# Designing a nanobody against holo-[acyl-carrier-protein] synthase

The target is bacterial holo-[acyl-carrier-protein] synthase: MGIDHCEVERVARTLERFGERFLRRVFTEEEVRYCLRFSSPAERLAARFAAKEATAKALGTGLSHGVGWKMIEVRREKGKEPRLYLSGRAAVIACERGIMRWHLAITHAGGLATAIVIGEGGWNSGSEREPAAKSEEEPTAGS

The starting binder is a nanobody of 113 residues: EVQLVESGGGVVQPGGSLRLSCVASRIQSSSSFIAWYRQTPGNQRDWLATIFQTETAFYADSVKGRFTVSRDNAKNTVYLQMNSLRPEDTALYYCRDRTSQYWGQGTLVTVSS

This is the structural model for those sequences.
């Protein structure tokens, strides 16, 4: 699990100072287009920034060990909750840790954006069993 | 402080073109980005495009390929070139930057035969 927050005004100042260079460094094209739909894009950008940091905490790496900002993407379809999509090194580490499903909650109020991220395993728990890709040893029938 | 004033709206036939202007009342048109929106009665404002000082632009899918945003930093002006206009483009058009605390009056575009 990971939780993080981000000051909206800090993101607003960074966006003003660095413009598109900041956007291209931290966010995917899809995230940028979504956030620019709003008259104050800094709130939604801050929420995505917090979600990326919270996800990196849940992976146990932070934004290091080959885990980059754009490898953790927040997508939102009209009328639906936001969802996480991982790619590259972030996706590999999630798979190695048995994380098969992600849960994301975002809020922004009082000048802060907050994100809570939960990584969920999709395998039966109870023993140290992994999908066959890890060891190729035959799991017991009760997996 | 800085006010952005929209202009260039009018009546145009379907398939026609129109160029809107967004002029800063002060030199602070050097803001990092300026965005265009439009609104029909009873609906939320829709984002159309955003342009940065680098002249890099982003577009909503609904207008990509038909609308082009550009800027002339020497004139503190941002333009929205609207081509292949359709009746559903009829709306009040607005521009904003980060210093705008309210929506301006906008400029009306009417597309009708």
């Amino acid at each position: 699990m990971g939780i993080d927050h981000c000051e909206v005004e800090r993101v607003a100042r960074t966006l003003e100072r660095f413009g598109e260079r900041f956007l291209r460094r931290v966010f995917t094209e899809e995230e940028v287009r979504y956030c620019l739909r709003f008259s104050s894009p800094a709130e939604r950008l801050a929420a995505r920034f917090a979600a990326k940091e919270a996800t990196a905490k849940a992976l146990g790496t932070g934004l290091s060990h080959g885990v980059g900002w754009k490898m953790i993407e927040v997508r939102r379809e009209k009328g639906k909750e936001p969802r996480l999509y991982l790619s590259g090194r972030a996706a590999v580490i999630a798979c190695e840790r048995g994380i098969m499903r992600w849960h994301l909650a975002i809020t922004h109020a009082g000048g802060l954006a907050t994100a809570i991220v939960i990584g969920e395993g999709g395998w039966n728990s109870g023993s140290e069993r992994e999908p066959a890709a890890k060891s190729e040893e035959e799991p017991t029938a009760g997996s | 402080e800085v006010q952005l004033v929209e202009s260039g709206g009018g009546v145009v036939q379907p398939g026609g073109s129109l160029r809107l202007s967004c002029v800063a009342s002060r030199i602070q048109s050097s803001s990092s980005f300026i965005a265009w929106y439009r609104q029909t009665p009873g609906n939320q404002r829709d984002w159309l495009a955003t342009i940065f000082q680098t002249e890099t632009a982003f577009y909503a899918d609904s207008v990509k390929g038909r609308f082009t945003v550009s800027r002339d930093n020497a004139k503190n002006t941002v333009y929205l070139q609207m081509n292949s206009l359709r009746p559903e483009d009829t709306a009040l058009y607005y521009c904003r930057d980060r210093t705008s605390q309210y929506w301006g009056q906008g400029t009306l575009v009417t597309v009708s035969s």

The site is a largely helical stretch of the target from Ala12 to Pro41, mixing hydrophobic and charged side chains. At the outset, the binder's Phe33 rests on target Leu15 and Pro41, and its Trp47, Thr50 and Phe58 gather around target Leu36. Binder Ser32 and Arg98 engage target Glu16, while binder Thr54 hydrogen-bonds to target Glu20. Numbering is sequential along each chain, with no antibody scheme applied.

All structures and effects on binding here are a prediction model's estimates, not measurements. Each variant is built from the reference, the best design so far, and compared with it. Mutations are always in the binder.

## CDR3 and the CDR2 face

The first variant changes threonine 99 to isoleucine, and the predicted effect is unfavorable for binding. Thr99, in CDR3, has no stable contact with the target, and the mutant cannot be docked with confidence, so contacts offer no explanation. The starting design remains the reference.

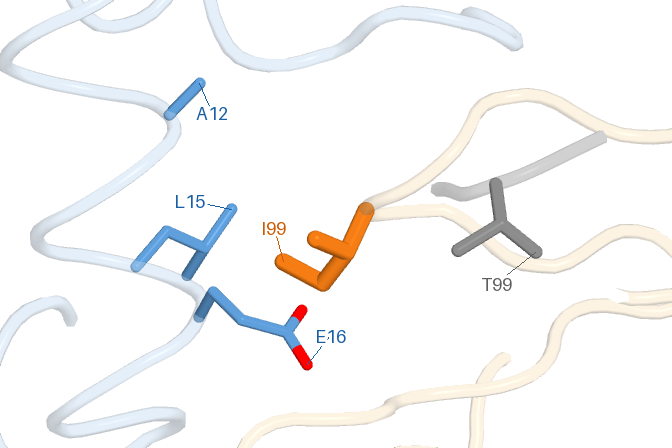
Threonine 99 to isoleucine, overlaid on the earlier pose near target Ala12, Leu15 and Glu16, with the old side chain gray, the new one orange and target residues blue. These views use one predicted model apiece and draw its polar contacts as dashes; the text follows the consensus of the predictions, so the two can differ.

The next variant combines serine 30 to histidine, threonine 50 to phenylalanine and threonine 54 to histidine. Benchmarked against the reference, it ranks far lower for predicted binding. Ser30 only grazes target Glu16, but Thr50 lies against target Leu36 and Thr54 hydrogen-bonds to target Glu20. Rings may be too bulky here, though without a reliable pose no single mutation can be blamed.

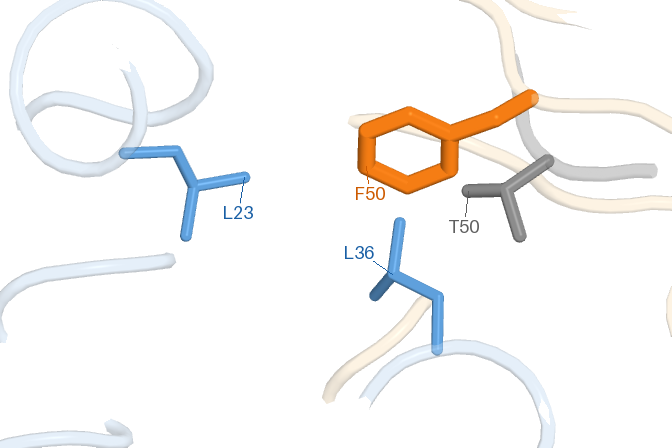
Threonine 50 to phenylalanine, with target Leu23 and Leu36.

Together, glutamine 53 to arginine, phenylalanine 58 to tyrosine and arginine 98 to isoleucine are predicted to boost affinity. Position 53 makes no lasting contact either way. Tyr58 keeps the ring against target Val32 and Leu36, and its hydroxyl allows a hydrogen bond to target Glu29. Position 98 trades a salt bridge with target Glu16 for hydrophobic contact with Pro41, while binder Arg96 gains a hydrogen bond to the target's Ser39 backbone. The credit cannot be divided, and all three mutations enter the reference.

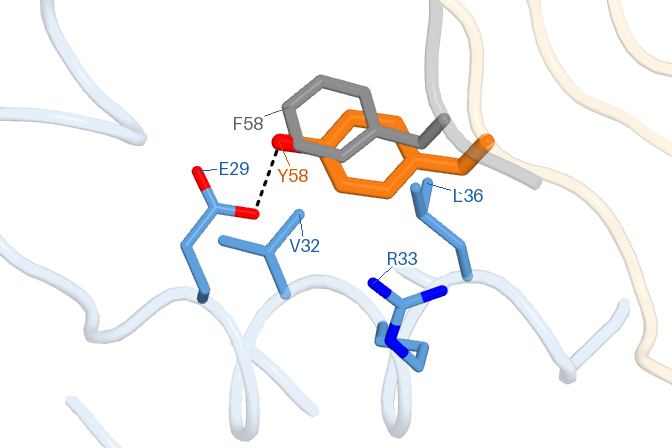
Phenylalanine 58 to tyrosine, with target Glu29, Val32, Arg33 and Leu36.

For threonine 54 to serine, the computed effect is favorable, and the mutation is kept. Serine preserves the hydrogen bond to target Glu20 but gives up threonine's packing against it. The hydroxyl therefore seems to be the useful part, although the contacts do not show why removing the methyl group helps.

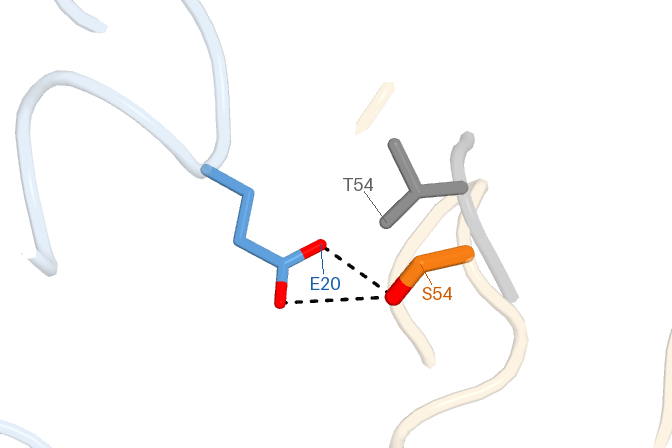
Threonine 54 to serine, with target Glu20.

## The Leu15 patch and the flank of CDR2

A variant pairing threonine 56 to valine with threonine 99 to isoleucine ranks far below the reference in predicted binding. Position 56 hardly reaches the target before or after. Thr99 by now touches target Leu15, and Ile99 extends that contact to Glu16, but binder Phe33 loses its contacts with target Gly19, Glu20 and Leu23. Since Phe33 also leans on Leu15, the two binder side chains may be competing for room.

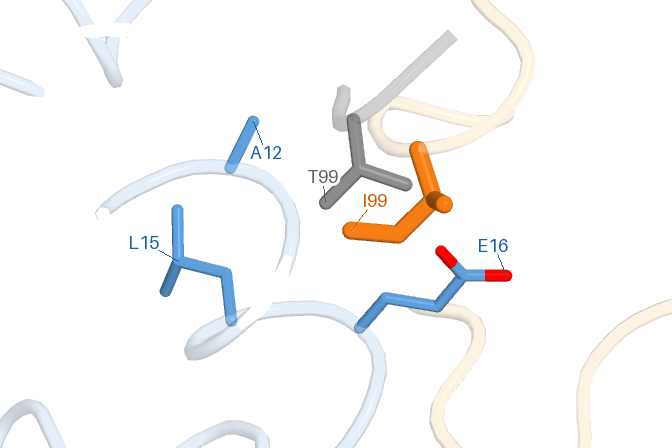
Threonine 99 to isoleucine, with target Ala12, Leu15 and Glu16.

Tyrosine 58 to glutamine with threonine 99 to valine is expected to compromise affinity severely. Glutamine removes a ring that spans target Glu29, Val32, Arg33 and Leu36, and valine swaps a hydroxyl for a methyl beside target Leu15. Losing the ring is a plausible cause, but the model finds no dependable pose and the mutations are not separated.

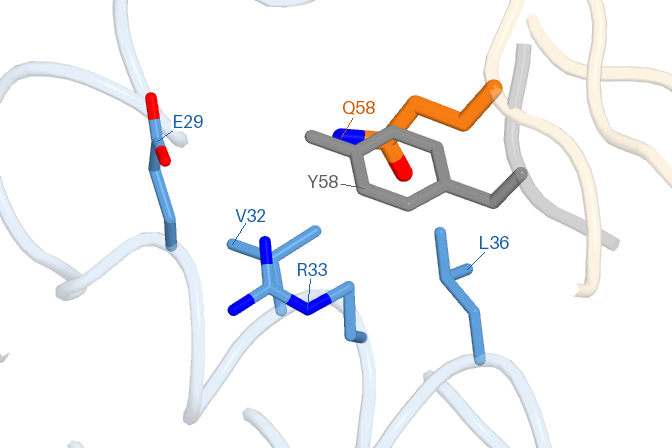
Tyrosine 58 to glutamine, with target Glu29, Val32, Arg33 and Leu36.

Next come phenylalanine 33 to glycine and threonine 99 to isoleucine, with a favorable predicted effect on binding. Gly33 gives up the ring's contacts with target Leu15, Gly19, Glu20 and Leu23, while Ile99 covers target Ala12, Leu15 and Glu16. In CDR1, Ser31 gains hydrogen bonds to the target backbone at Glu16 and Arg17, plus contact with Phe18.

Ile99 fares badly in both variants that retain Phe33, so removing the ring may make room for it and let CDR1 settle closer. This remains an inference, since Gly33 is not tested alone. The pair joins the reference.

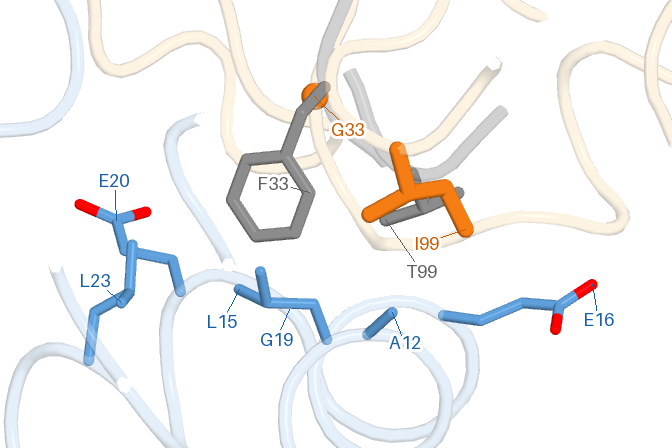
Phenylalanine 33 to glycine and threonine 99 to isoleucine, with target Ala12, Leu15, Glu16, Gly19, Glu20 and Leu23.

## CDR1 along the target backbone

With serine 31 to leucine and glutamate 55 to glycine, the design ranks about level with the reference for predicted binding. Leu31 keeps the backbone hydrogen bond to target Glu16 and replaces the bond to Arg17 with packing, perhaps an even trade. Position 55 has no consistent contact in either form. The reference is unchanged.

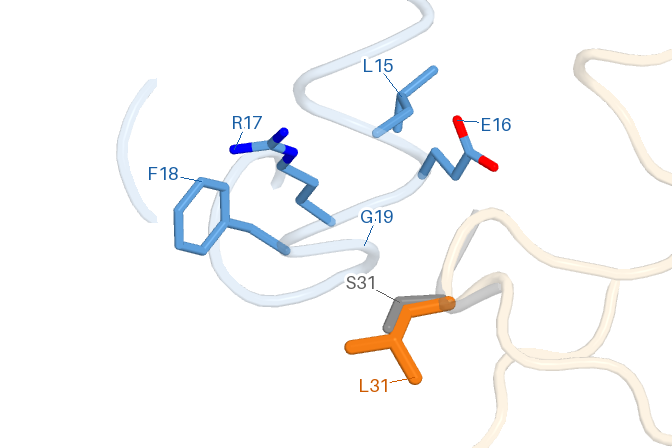
Serine 31 to leucine, with target Leu15 through Gly19.

Serine 32 to threonine plus tyrosine 59 to glutamine is predicted to weaken affinity. Ser32 sits against target Leu15, and their backbones are hydrogen-bonded. Thr32 loses that bond and merely brushes the surface, and binder Ile98 leaves target Pro41. Position 59 keeps its backbone bond to target Arg33, so suspicion falls on threonine's branch in a tight space.

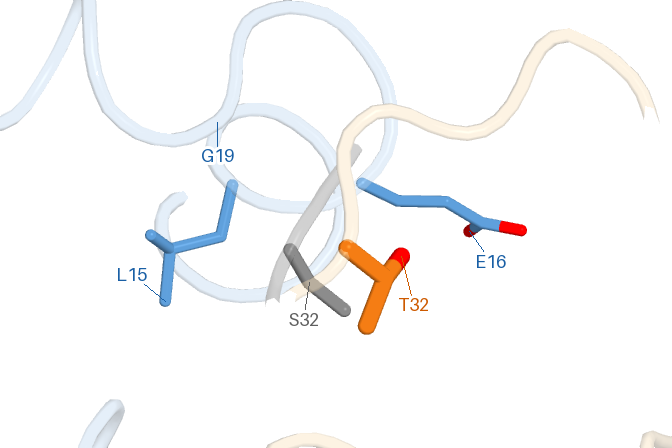
Serine 32 to threonine, with target Leu15, Glu16 and Gly19.

For serine 31 to glutamate, isoleucine 98 to serine and isoleucine 99 to histidine, the modelled effect is strongly unfavorable. Glu31 brings a negative charge near target Glu20, Ser98 lets go of target Pro41, and His99 retains target Glu16 but loses Ala12 and Leu15. Binder Ser32 also loses its backbone bond to Leu15. Repulsion and lost hydrophobic cover could both contribute.

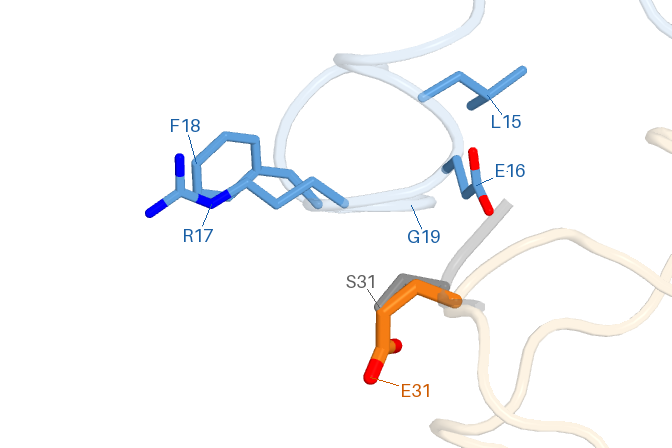
Serine 31 to glutamate, with target Leu15 through Gly19.

Compared with the reference, serine 32 to alanine ranks about equally for computed binding and is not adopted. Alanine keeps both the backbone hydrogen bond and the packing with target Leu15. The hydroxyl appears dispensable, and the contrast with threonine suggests that small size is what matters.

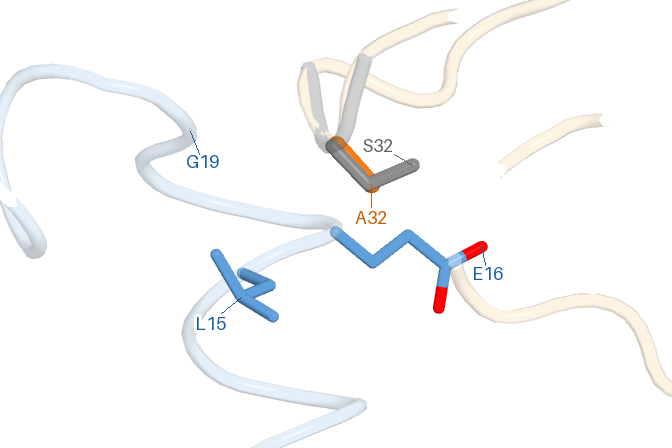
Serine 32 to alanine, with target Leu15, Glu16 and Gly19.

## Loop margins and the Ser39 contact

Serine 30 to proline, threonine 56 to valine and glutamine 101 to glycine are together expected to lower affinity. In the current reference Thr56 hydrogen-bonds to target Glu20, whereas valine can only lie against it. Positions 30 and 101 make little or no contact, yet binder Ser31 and Ser32 lose their backbone bonds to target Glu16 and Leu15. Proline's restricted backbone may distort CDR1, though its share of the loss is unknown.

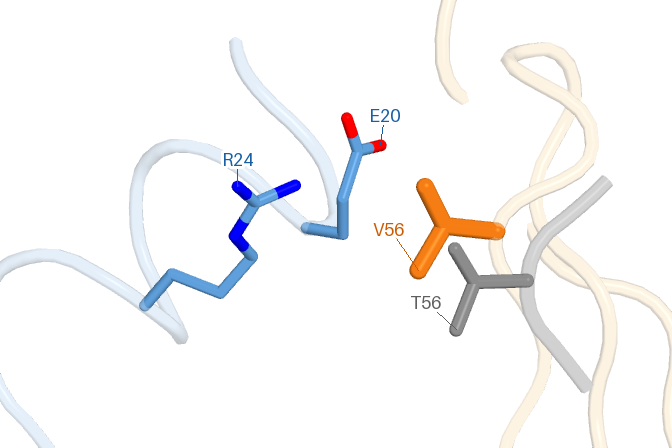
Threonine 56 to valine, with target Glu20 and Arg24.

For serine 29 to arginine, serine 30 to glycine and tyrosine 59 to arginine, the predicted effect is roughly neutral, and the reference stands. Positions 29 and 30 at most skim target Glu16. Arg59 keeps the bond to target Arg33, which uses the binder's backbone and so need not depend on the side chain. Binder Ser32 loses its packing on target Leu15 but keeps the hydrogen bond.

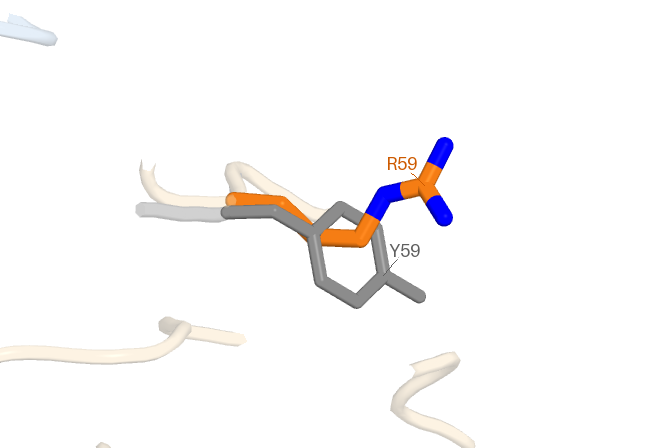
Tyrosine 59 to arginine, with no target residue near enough to be drawn.

The serine 29 to phenylalanine variant ranks about even with the reference for modelled binding and is also set aside. Ser29 scarcely meets target Glu16, and the ring finds no steady partner. Elsewhere, binder Trp103 gains contact with target Ser39, while binder Ser31 leaves target Phe18 and binder Asp61 loses its salt bridge to target Arg33, with little net effect.

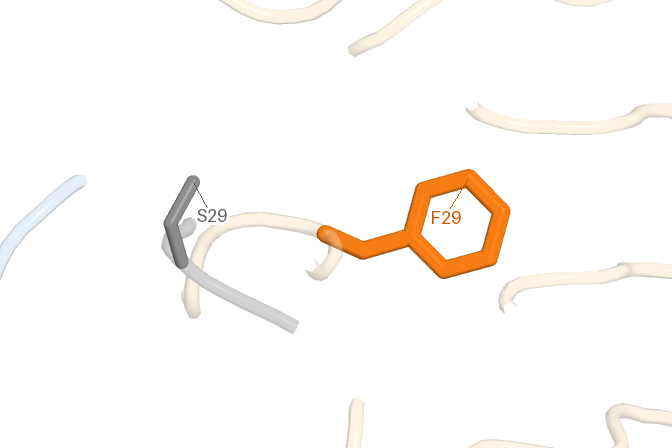
Serine 29 to phenylalanine, with the old binder overlaid on the new pose and no target residue close enough to show.

Serine 31 to lysine with arginine 96 to serine is predicted to compromise affinity. Lys31 lies against target Arg17 and Phe18 but makes neither of serine's hydrogen bonds, and binder Ser32 loses its bond to target Leu15. Ser96, much shorter than arginine, no longer holds target Ser39. Either mutation could account for the decline.

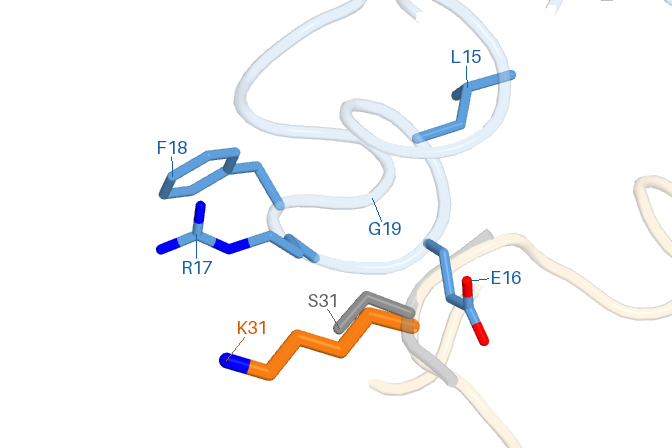
Serine 31 to lysine, with target Leu15 through Gly19.

## The interface as a whole

The best design carries Gly33, Arg53, Ser54, Tyr58, Ile98 and Ile99. It has a confidently modelled interface and ranks far above the start for predicted binding.

Its sequence is: EVQLVESGGGVVQPGGSLRLSCVASRIQSSSSGIAWYRQTPGNQRDWLATIFRSETAYYADSVKGRFTVSRDNAKNTVYLQMNSLRPEDTALYYCRDIISQYWGQGTLVTVSS

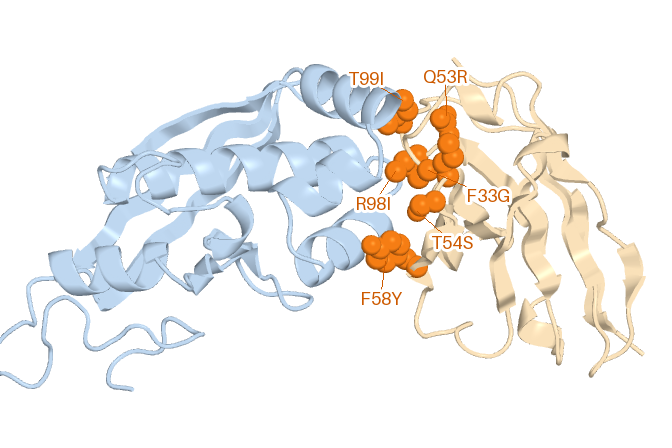
The final complex, with the target pale blue, the binder pale orange and side chains that differ from the start as orange spheres.

The predictions favor hydrophobic side chains at binder positions 98 and 99, covering target Pro41 and the Ala12–Leu15 patch, with Ile99 accompanied by glycine at 33. Around target Leu36 they retain binder Trp47, Thr50, Phe52 and an aromatic residue at 58, although Tyr58's bond to target Glu29 is absent from the final model. Small hydroxyl-bearing residues at binder positions 54 and 56 suit target Glu20, and the long Arg96 reaches the target's Ser39 backbone.

They also favor a CDR1 that pairs its backbone with target Leu15 and Glu16, with serine or leucine at 31 and serine or alanine at 32. Every variant that loses the backbone bond at 32 is predicted to bind less well. Binder positions 29, 55 and 59 appear tolerant. Features to avoid, mostly inferred from combined mutations, are Phe33 together with Ile99, proline at 30, charge at 31, branching at 32, rings at 50 and 54, and polar replacements at 98 and 99.